Nanobody design against a Bacillaceae single-stranded DNA-binding protein

An arginine on a loop, flanked by a tryptophan and a lysine, distinguishes this site on the single-stranded DNA-binding protein of Bacillaceae. All structures and binding effects described here are computed predictions, and none is measured.

Target sequence: MFNEIMLVGRLTKDPELRYTSDGVPVANVTLAVSRPFKNAAGEVEADFVNCTLWRKTAVNTAEYCEKGSIIGLSGRIQTRQYVNSEGERTFITEVVARSVRFLGESRKAHEPADA

Starting nanobody: QVQLQESGGGLVQPGGSLRLSCAASGFIIRKDIMYWVRQAPEKGLEWVSTIVGIGGTIYYKDSVKGRFTVSRDNAKNTLYLQMNSLKPEDAAQYYCAKDRDDDDPNPRISEETLYRGQGTQVTVSS

Structure prediction before any mutation:
Amino acid sequence: MFNEIMLVGRLTKDPELRYTSDGVPVANVTLAVSRPFKNAAGEVEADFVNCTLWRKTAVNTAEYCEKGSIIGLSGRIQTRQYVNSEGERTFITEVVARSVRFLGESRKAHEPADA
Amino acid sequence: QVQLQESGGGLVQPGGSLRLSCAASGFIIRKDIMYWVRQAPEKGLEWVSTIVGIGGTIYYKDSVKGRFTVSRDNAKNTLYLQMNSLKPEDAAQYYCAKDRDDDDPNPRISEETLYRGQGTQVTVSS
């Protein structure tokens, strides 16, 4: 029914473009999303959100982004399950991106930005 | 409107060569992900090759590596497939294709995820 998510955050590593056995481009990234408040110790924590990018979104993010790049992402929540080494069912929650917008200056695309 | 027109198919003996062309209009192939796919009678679409990005990075199905070469002429908005050392298992209707839209997260190659042309028939006689 309704399943929508929108995030703004920073890539925790360089996006790496990979291909499925059927040639479909994919990238798995982690997005660091800062909380809008401080914890009891006065520190701003981040949520680290696993995101799967497919097709054009994967290709474009890998071409234009690097570790630390700021992106806006819209998509949906998806869960997966697998059986870990102890035989237990484990659930992983991830974001499957529908679109990505590059929101900050990217060093990969342009070097003259000294800020 | 997206349009793709394949040409260059034909009948060839095992070990022979063919060069397929795909003229595209309604979009810019350099900015898209382009595929070569093929379909044998009564089978689903089979992925052959993907070409991505402005740099044109190319990936091939293992069974065609070293025999097939994809190239792209961005000025003519045209994709090519050079097929060498053709085998009977390469006989199929060949299509060039693009993704139907950017917001489809479907990880599979299928008629539901791709725009494609009418295709061009490759027949390998035995």
């Amino acid at each position: 029914m309704f399943n929508e998510i929108m995030l703004v955050g920073r890539l925790t590593k360089d996006p790496e473009l990979r291909y499925t056995s059927d040639g479909v481009p994919v990238a798995n990234v982690t997005l660091a999303v800062s909380r809008p408040f401080k914890n009891a110790a006065g520190e701003v924590e981040a949520d680290f959100v696993n995101c799967t990018l497919w097709r054009k979104t994967a290709v474009n993010t890998a071409e234009y982004c690097e570790k630390g790049s700021i992106i806006g992402l819209s998509g949906r929540i998806q869960t997966r399950q697998y059986v870990n080494s102890e035989g237990e069912r484990t659930f992983i929650t991830e974001v499957v991106a529908r679109s990505v917008r590059f929101l900050g200056e990217s060093r990969k695309a342009h070097e003259p930005a000294d800020a | 409107q997206v349009q793709l027109q394949e040409s260059g198919g034909g009948l060839v003996q095992p070990g022979g060569s063919l060069r397929l062309s795909c003229a595209a209009s309604g979009f810019i192939i350099r900015k898209d992900i382009m595929y070569w796919v093929r379909q044998a009678p009564e089978k689903g679409l089979e992925w052959v090759s993907t070409i991505v990005g402005i740099g044109g990075t190319i990936y091939y199905k293992d069974s065609v590596k070293g025999r097939f070469t994809v190239s792209r002429d961005n000025a003519k908005n045209t994709l090519y497939l050079q097929m060498n050392s053709l085998k009977p298992e390469d006989a199929a209707q060949y299509y060039c294709a693009k993704d139907r839209d950017d917001d489809d997260p479907n990880p599979r190659i299928s008629e539901e995820t791709l725009y494609r042309g009418q295709g061009t028939q490759v027949t390998v006689s035995s």

In the starting model, target Arg55 forms a salt bridge with binder Asp99 and hydrogen bonds with binder Tyr35 and the CDR3 backbone. Each mutant is made from, and compared with, the best design so far, called the incumbent. Swaps are always in the binder, and numbering is sequential along each chain.

(1) Ile33 to Gln and Pro105 to Leu alter an isoleucine resting on target Pro25, Arg55, Lys56 and Val59, and a proline against target Val96. The mutant scores below the incumbent. It cannot be placed reliably, possibly because polar glutamine suits the largely nonpolar surface beneath CDR1 poorly, though either swap could be responsible.

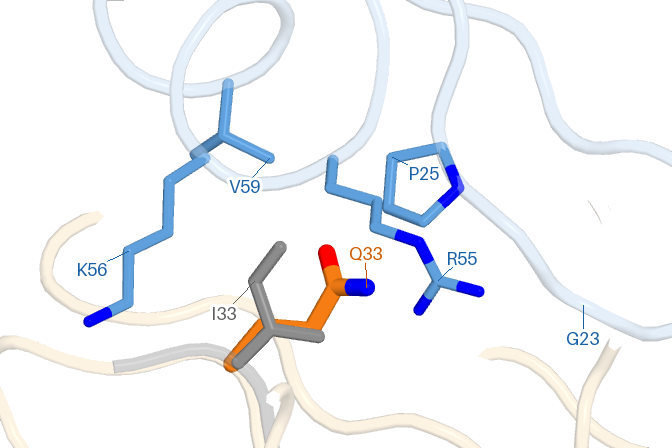
Ile33 to Gln, overlaid on the earlier pose near target Pro25, Arg55, Lys56 and Val59, with the old side chain gray, the new orange and the target blue. Throughout, dashed lines are the polar contacts of just the one model drawn; some don't hold up in repeat predictions, and the text doesn't count them.

(2) In CDR3, Asp102 to Trp replaces a residue grazing target Arg98, and Pro107 to Leu one lying against target Trp54. Predicted binding is essentially unchanged, and the incumbent stays. Both new residues only brush target Arg55. Backbone hydrogen bonds to that arginine disappear, perhaps offset by gains that include a salt bridge from binder Arg108 to target Asp22.

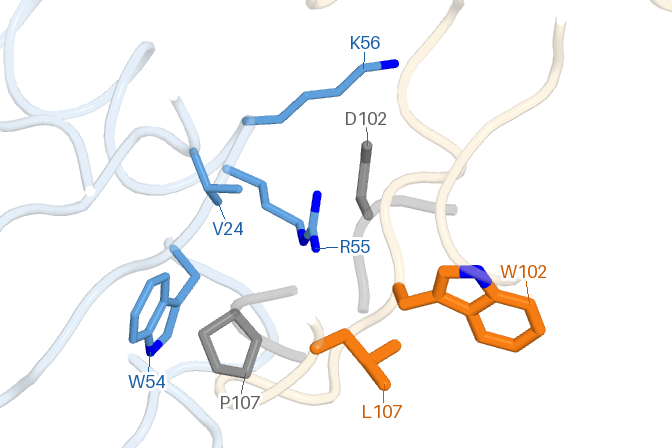
Asp102 to Trp and Pro107 to Leu, with target Trp54, Arg55 and Lys56.

(3) Thr50 to Met and Val52 to Leu enlarge CDR2, where threonine hydrogen-bonds to the backbone of target Gly23 and valine contacts target Tyr19 and Val59. This is a far poorer predicted binder. No dependable pose emerges, and crowding or loss of the hydroxyl could be the cause.

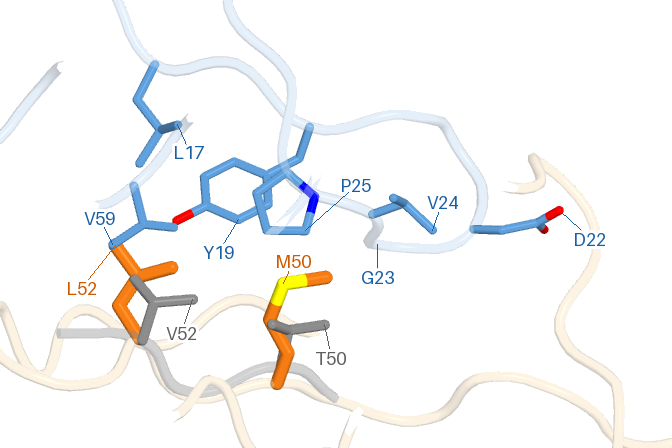
Thr50 to Met and Val52 to Leu, overlaid on the earlier pose near target Tyr19, Gly23 and Val59.

(4) Thr50 to Gln changes only the residue bonded to target Gly23. The modelled interface deteriorates sharply. Placement is again uncertain, and since glutamine can also form hydrogen bonds, threonine's short reach probably matters more than polarity alone.

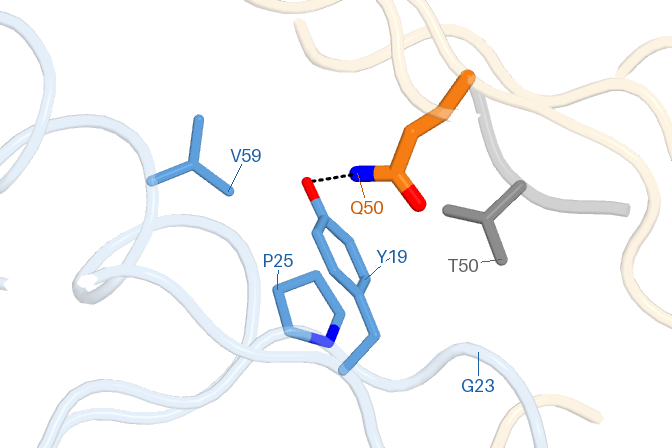
Thr50 to Gln, with target Tyr19, Gly23, Pro25 and Val59.

(5) Ile33 to Trp and Pro105 to Phe put aromatic rings at positions touching the target's Pro25–Val59 patch and Val96, respectively. Together they are expected to hurt greatly. The model finds no convincing arrangement, suggesting that at least one ring is too bulky.

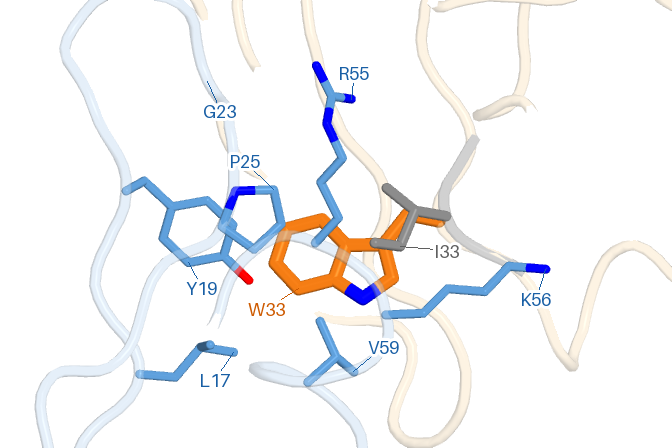
Ile33 to Trp, overlaid on the earlier pose near target Pro25, Arg55 and Val59.

(6) Arg108 to Tyr changes a CDR3 residue whose backbone hydrogen-bonds to target Arg55. The mutant scores above the incumbent and replaces it. That bond persists, the backbones of binder Lys31 and Asp102 gain bonds to target Lys56, and binder Ile109 shifts from target Val24 to Asp22. Removing a positive charge near the target's arginine plausibly lets the loop settle.

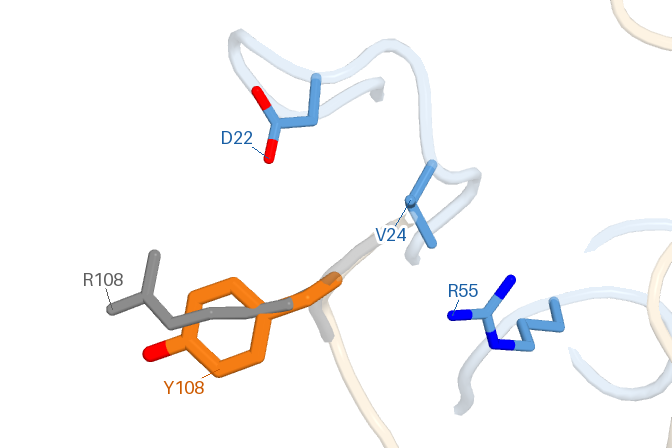
Arg108 to Tyr, with target Asp22, Val24 and Arg55.

(7) Asp32 to Gly removes a CDR1 side chain that now only skims target Lys56. By the model, binding becomes much less likely. Glycine keeps no stable target contact, while binder Ile109 regains target Val24. These small changes do not explain the drop, which may reflect lost charge or a looser loop.

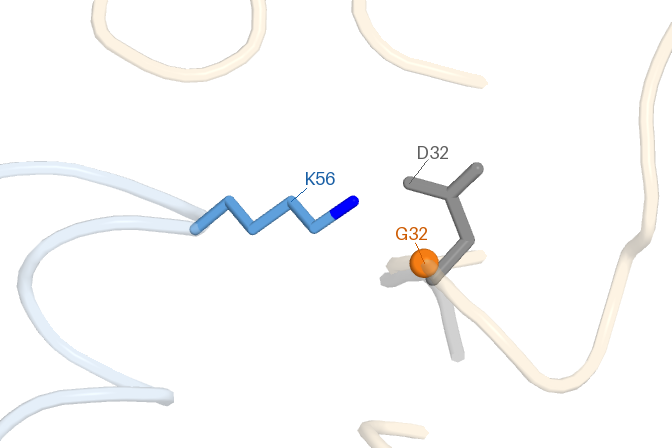
Asp32 to Gly, with target Lys56.

(8) Asp32 to Glu lengthens that same side chain, while Ile33 to Val shortens its neighbour on target Pro25, Arg55, Lys56 and Val59. The mutant scores about level and is not retained. Glu32 forms a salt bridge with target Lys56 as binder Asp102 loses its own, and Val33 keeps only target Pro25 and Lys56. Binder Asp104 pairs with target Arg76 and Arg98, so gains and losses seem to cancel.

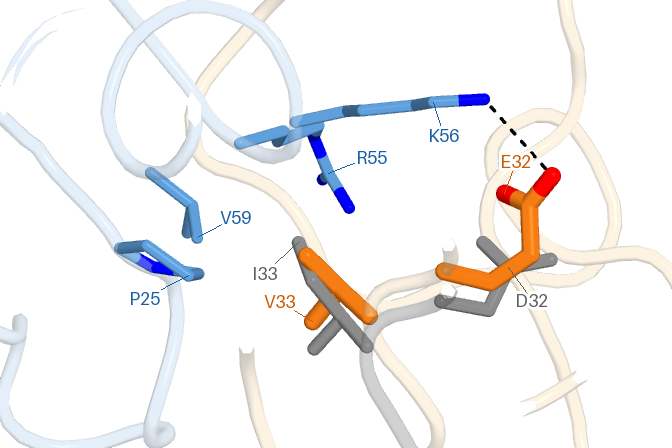
Asp32 to Glu and Ile33 to Val, with target Pro25, Arg55, Lys56 and Val59.

(9) Asp103 to Asn and Asp104 to Ser neutralize CDR3 residues, the first against target Arg98 and the second lightly touching target Trp54 and Arg55. The modelled interface improves, and both swaps carry forward. Asn103 hydrogen-bonds with target Arg98, while Ser104 lies against target Arg55 and bonds to it through the backbone, although binder Tyr35 loses its bond there. Neutral polar residues may seat this acidic loop better, but neither swap can be credited alone.

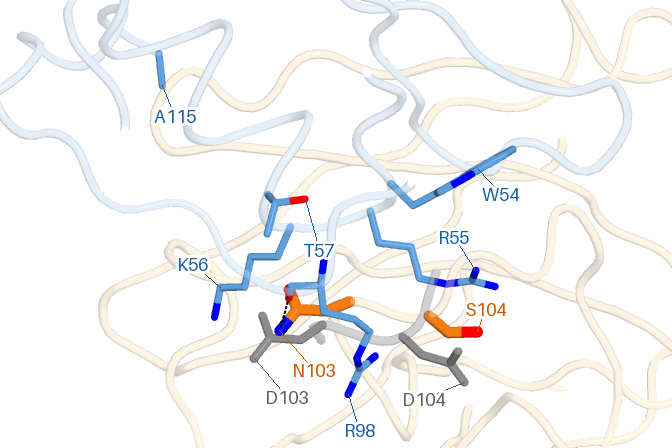
Asp103 to Asn and Asp104 to Ser, with target Trp54, Arg55 and Arg98.

(10) Gly53 to Ala alters a CDR2 residue grazing target Val59 and Glu63, and Asp102 to Glu extends one held to target Lys56 by packing, a salt bridge and a backbone bond. The prediction hardly moves, leaving the incumbent in place. Ala53 makes no lasting contact and binder Ile54 loses its bond to target Glu63, but Glu102 preserves the lysine interactions, which may account for the tolerance.

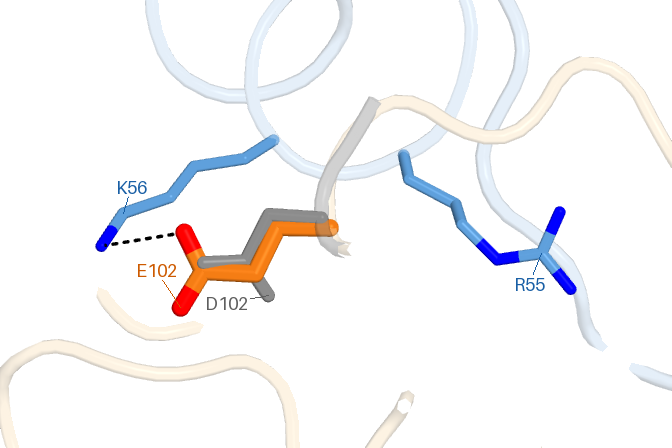
Asp102 to Glu, with target Arg55 and Lys56.

(11) Ile109 to Asn replaces a CDR3 residue that leans on target Asp22 and bonds to it through the backbone. The swap is expected neither to help nor to hurt, and is set aside. Asn109 keeps the backbone bond and trades packing for a hydrogen bond to target Arg55, apparently an even exchange alongside shifts elsewhere.

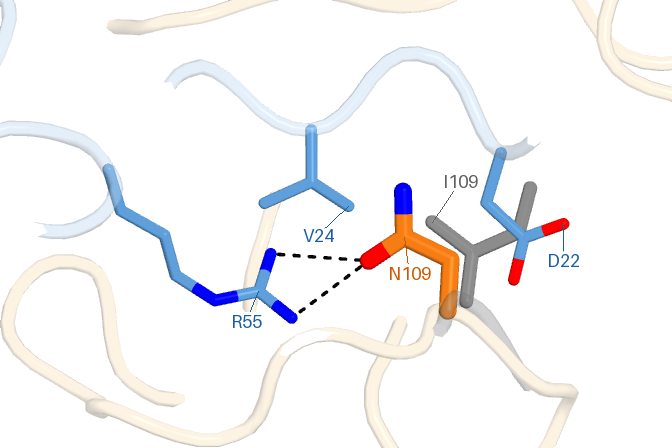
Ile109 to Asn, with target Asp22, Val24 and Arg55.

(12) Asp32 to Lys reverses a charge currently paired with target Lys56, and Tyr35 to Pro replaces a ring brushing target Gly23, Val24, Pro25 and Arg55. The mutant scores far below the incumbent. With no trustworthy pose, charge repulsion and backbone distortion by proline both remain plausible.

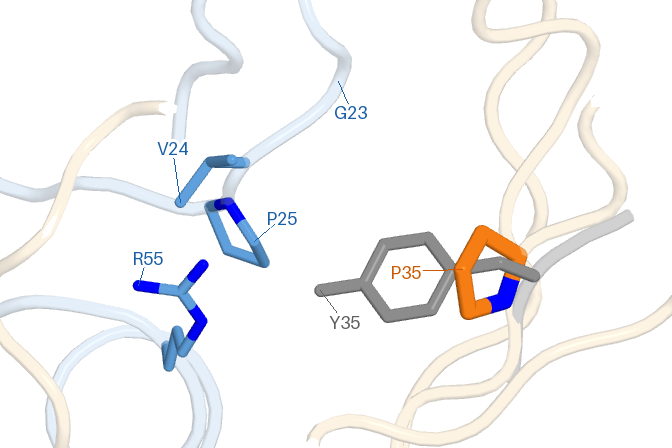
Tyr35 to Pro, with target Gly23, Val24, Pro25 and Arg55.

(13) Asn103 to Arg and Ile109 to Leu change residues bonded to target Arg98 and Asp22, respectively. A much poorer predicted binder results. Arg103 finds no steady partner, Leu109 moves to target Val24, and binder Asp102 loses its backbone bond and packing with target Lys56. Repulsion between the new arginine and target Arg98 may displace CDR3, though the leucine could contribute.

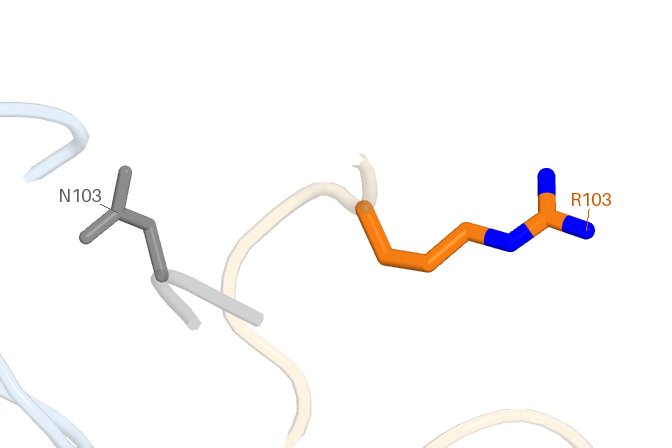
Asn103 to Arg, with the old binder overlaid on the new pose and no target residue near enough to draw.

(14) Ser104 to Gly strips the side chain from a residue packed and backbone-bonded to target Arg55. The modelled interface deteriorates. Glycine merely grazes target Trp54 and Arg55, and binder Asp102 again loses its backbone bond to target Lys56, suggesting that serine helps hold the loop's shape.

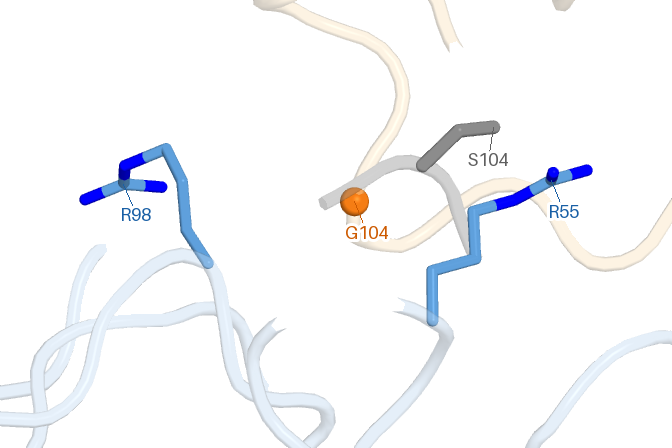
Ser104 to Gly, with target Arg55 and Arg98.

(15) Val52 to Ala trims a residue against target Tyr19 and Val59, and Asn106 to Ser shortens one whose backbone bonds to target Arg55. More likely to bind by the model, this mutant becomes the incumbent. Ala52 retains target Val59 and Ser106 keeps its bond, while binder Gly55 gains a backbone bond to target Glu63 and binder Pro107 meets target Thr20. Smaller side chains may allow a closer approach, though their separate effects are unknown.

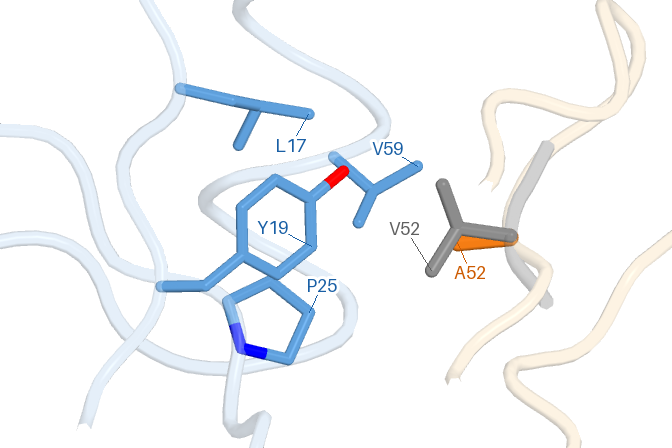
Val52 to Ala, with target Leu17, Tyr19, Pro25 and Val59.

(16) Ile33 to Trp and Asp102 to Tyr replace the residue on target Pro25, Arg55 and Val59 and a salt-bridge partner of target Lys56. The pair is expected to hurt severely. No reliable pose is found, as with the earlier Trp33 mutant, which suggests crowding, although tyrosine also removes a complementary charge.

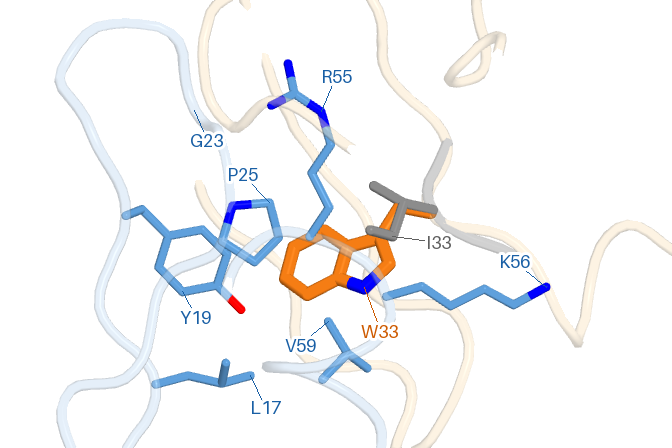
Ile33 to Trp, overlaid on the earlier pose near target Pro25, Lys56 and Val59.

The best design is mutant 15, a far better predicted binder than the starting nanobody, with a confidently modelled interface. It carries Val52 to Ala, Asp103 to Asn, Asp104 to Ser, Asn106 to Ser and Arg108 to Tyr.

Final nanobody: QVQLQESGGGLVQPGGSLRLSCAASGFIIRKDIMYWVRQAPEKGLEWVSTIAGIGGTIYYKDSVKGRFTVSRDNAKNTLYLQMNSLKPEDAAQYYCAKDRDDNSPSPYISEETLYRGQGTQVTVSS

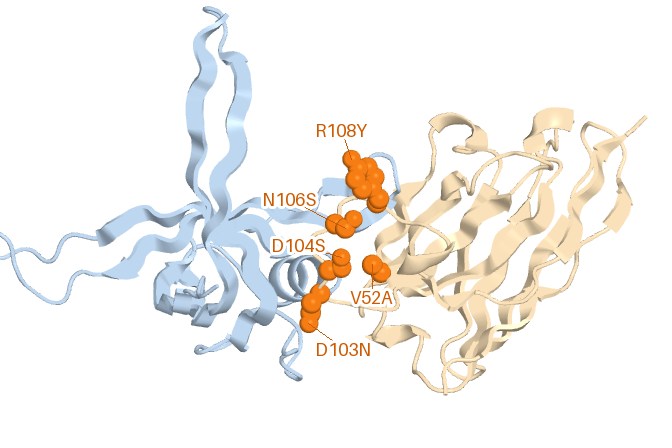
The final complex, with the target pale blue, the binder pale orange and side chains that differ from the start as orange spheres.

The predictions favor a CDR3 that surrounds target Arg55 with a salt bridge from Asp99 and backbone hydrogen bonds from positions 104, 106 and 108. They prefer tyrosine over arginine at 108 and, as tested in pairs, compact neutral polar residues at 103, 104 and 106. Binder acids at 101 and 102 complement target Arg98 and Lys56, while position 109 accepts isoleucine or asparagine. Facing target Gly23, Pro25 and Val59, the favored binder has isoleucine or valine at 33, threonine at 50 and a small residue at 52, with an acid nearby at 32.

The models argue against glycine at binder positions 32 and 104 and against longer side chains at 50. On the weaker evidence of paired swaps, they also disfavor tryptophan or glutamine at 33, proline at 35, large hydrophobic residues at 105, and positive charge at 32 or 103, beside the target's own lysine and arginines.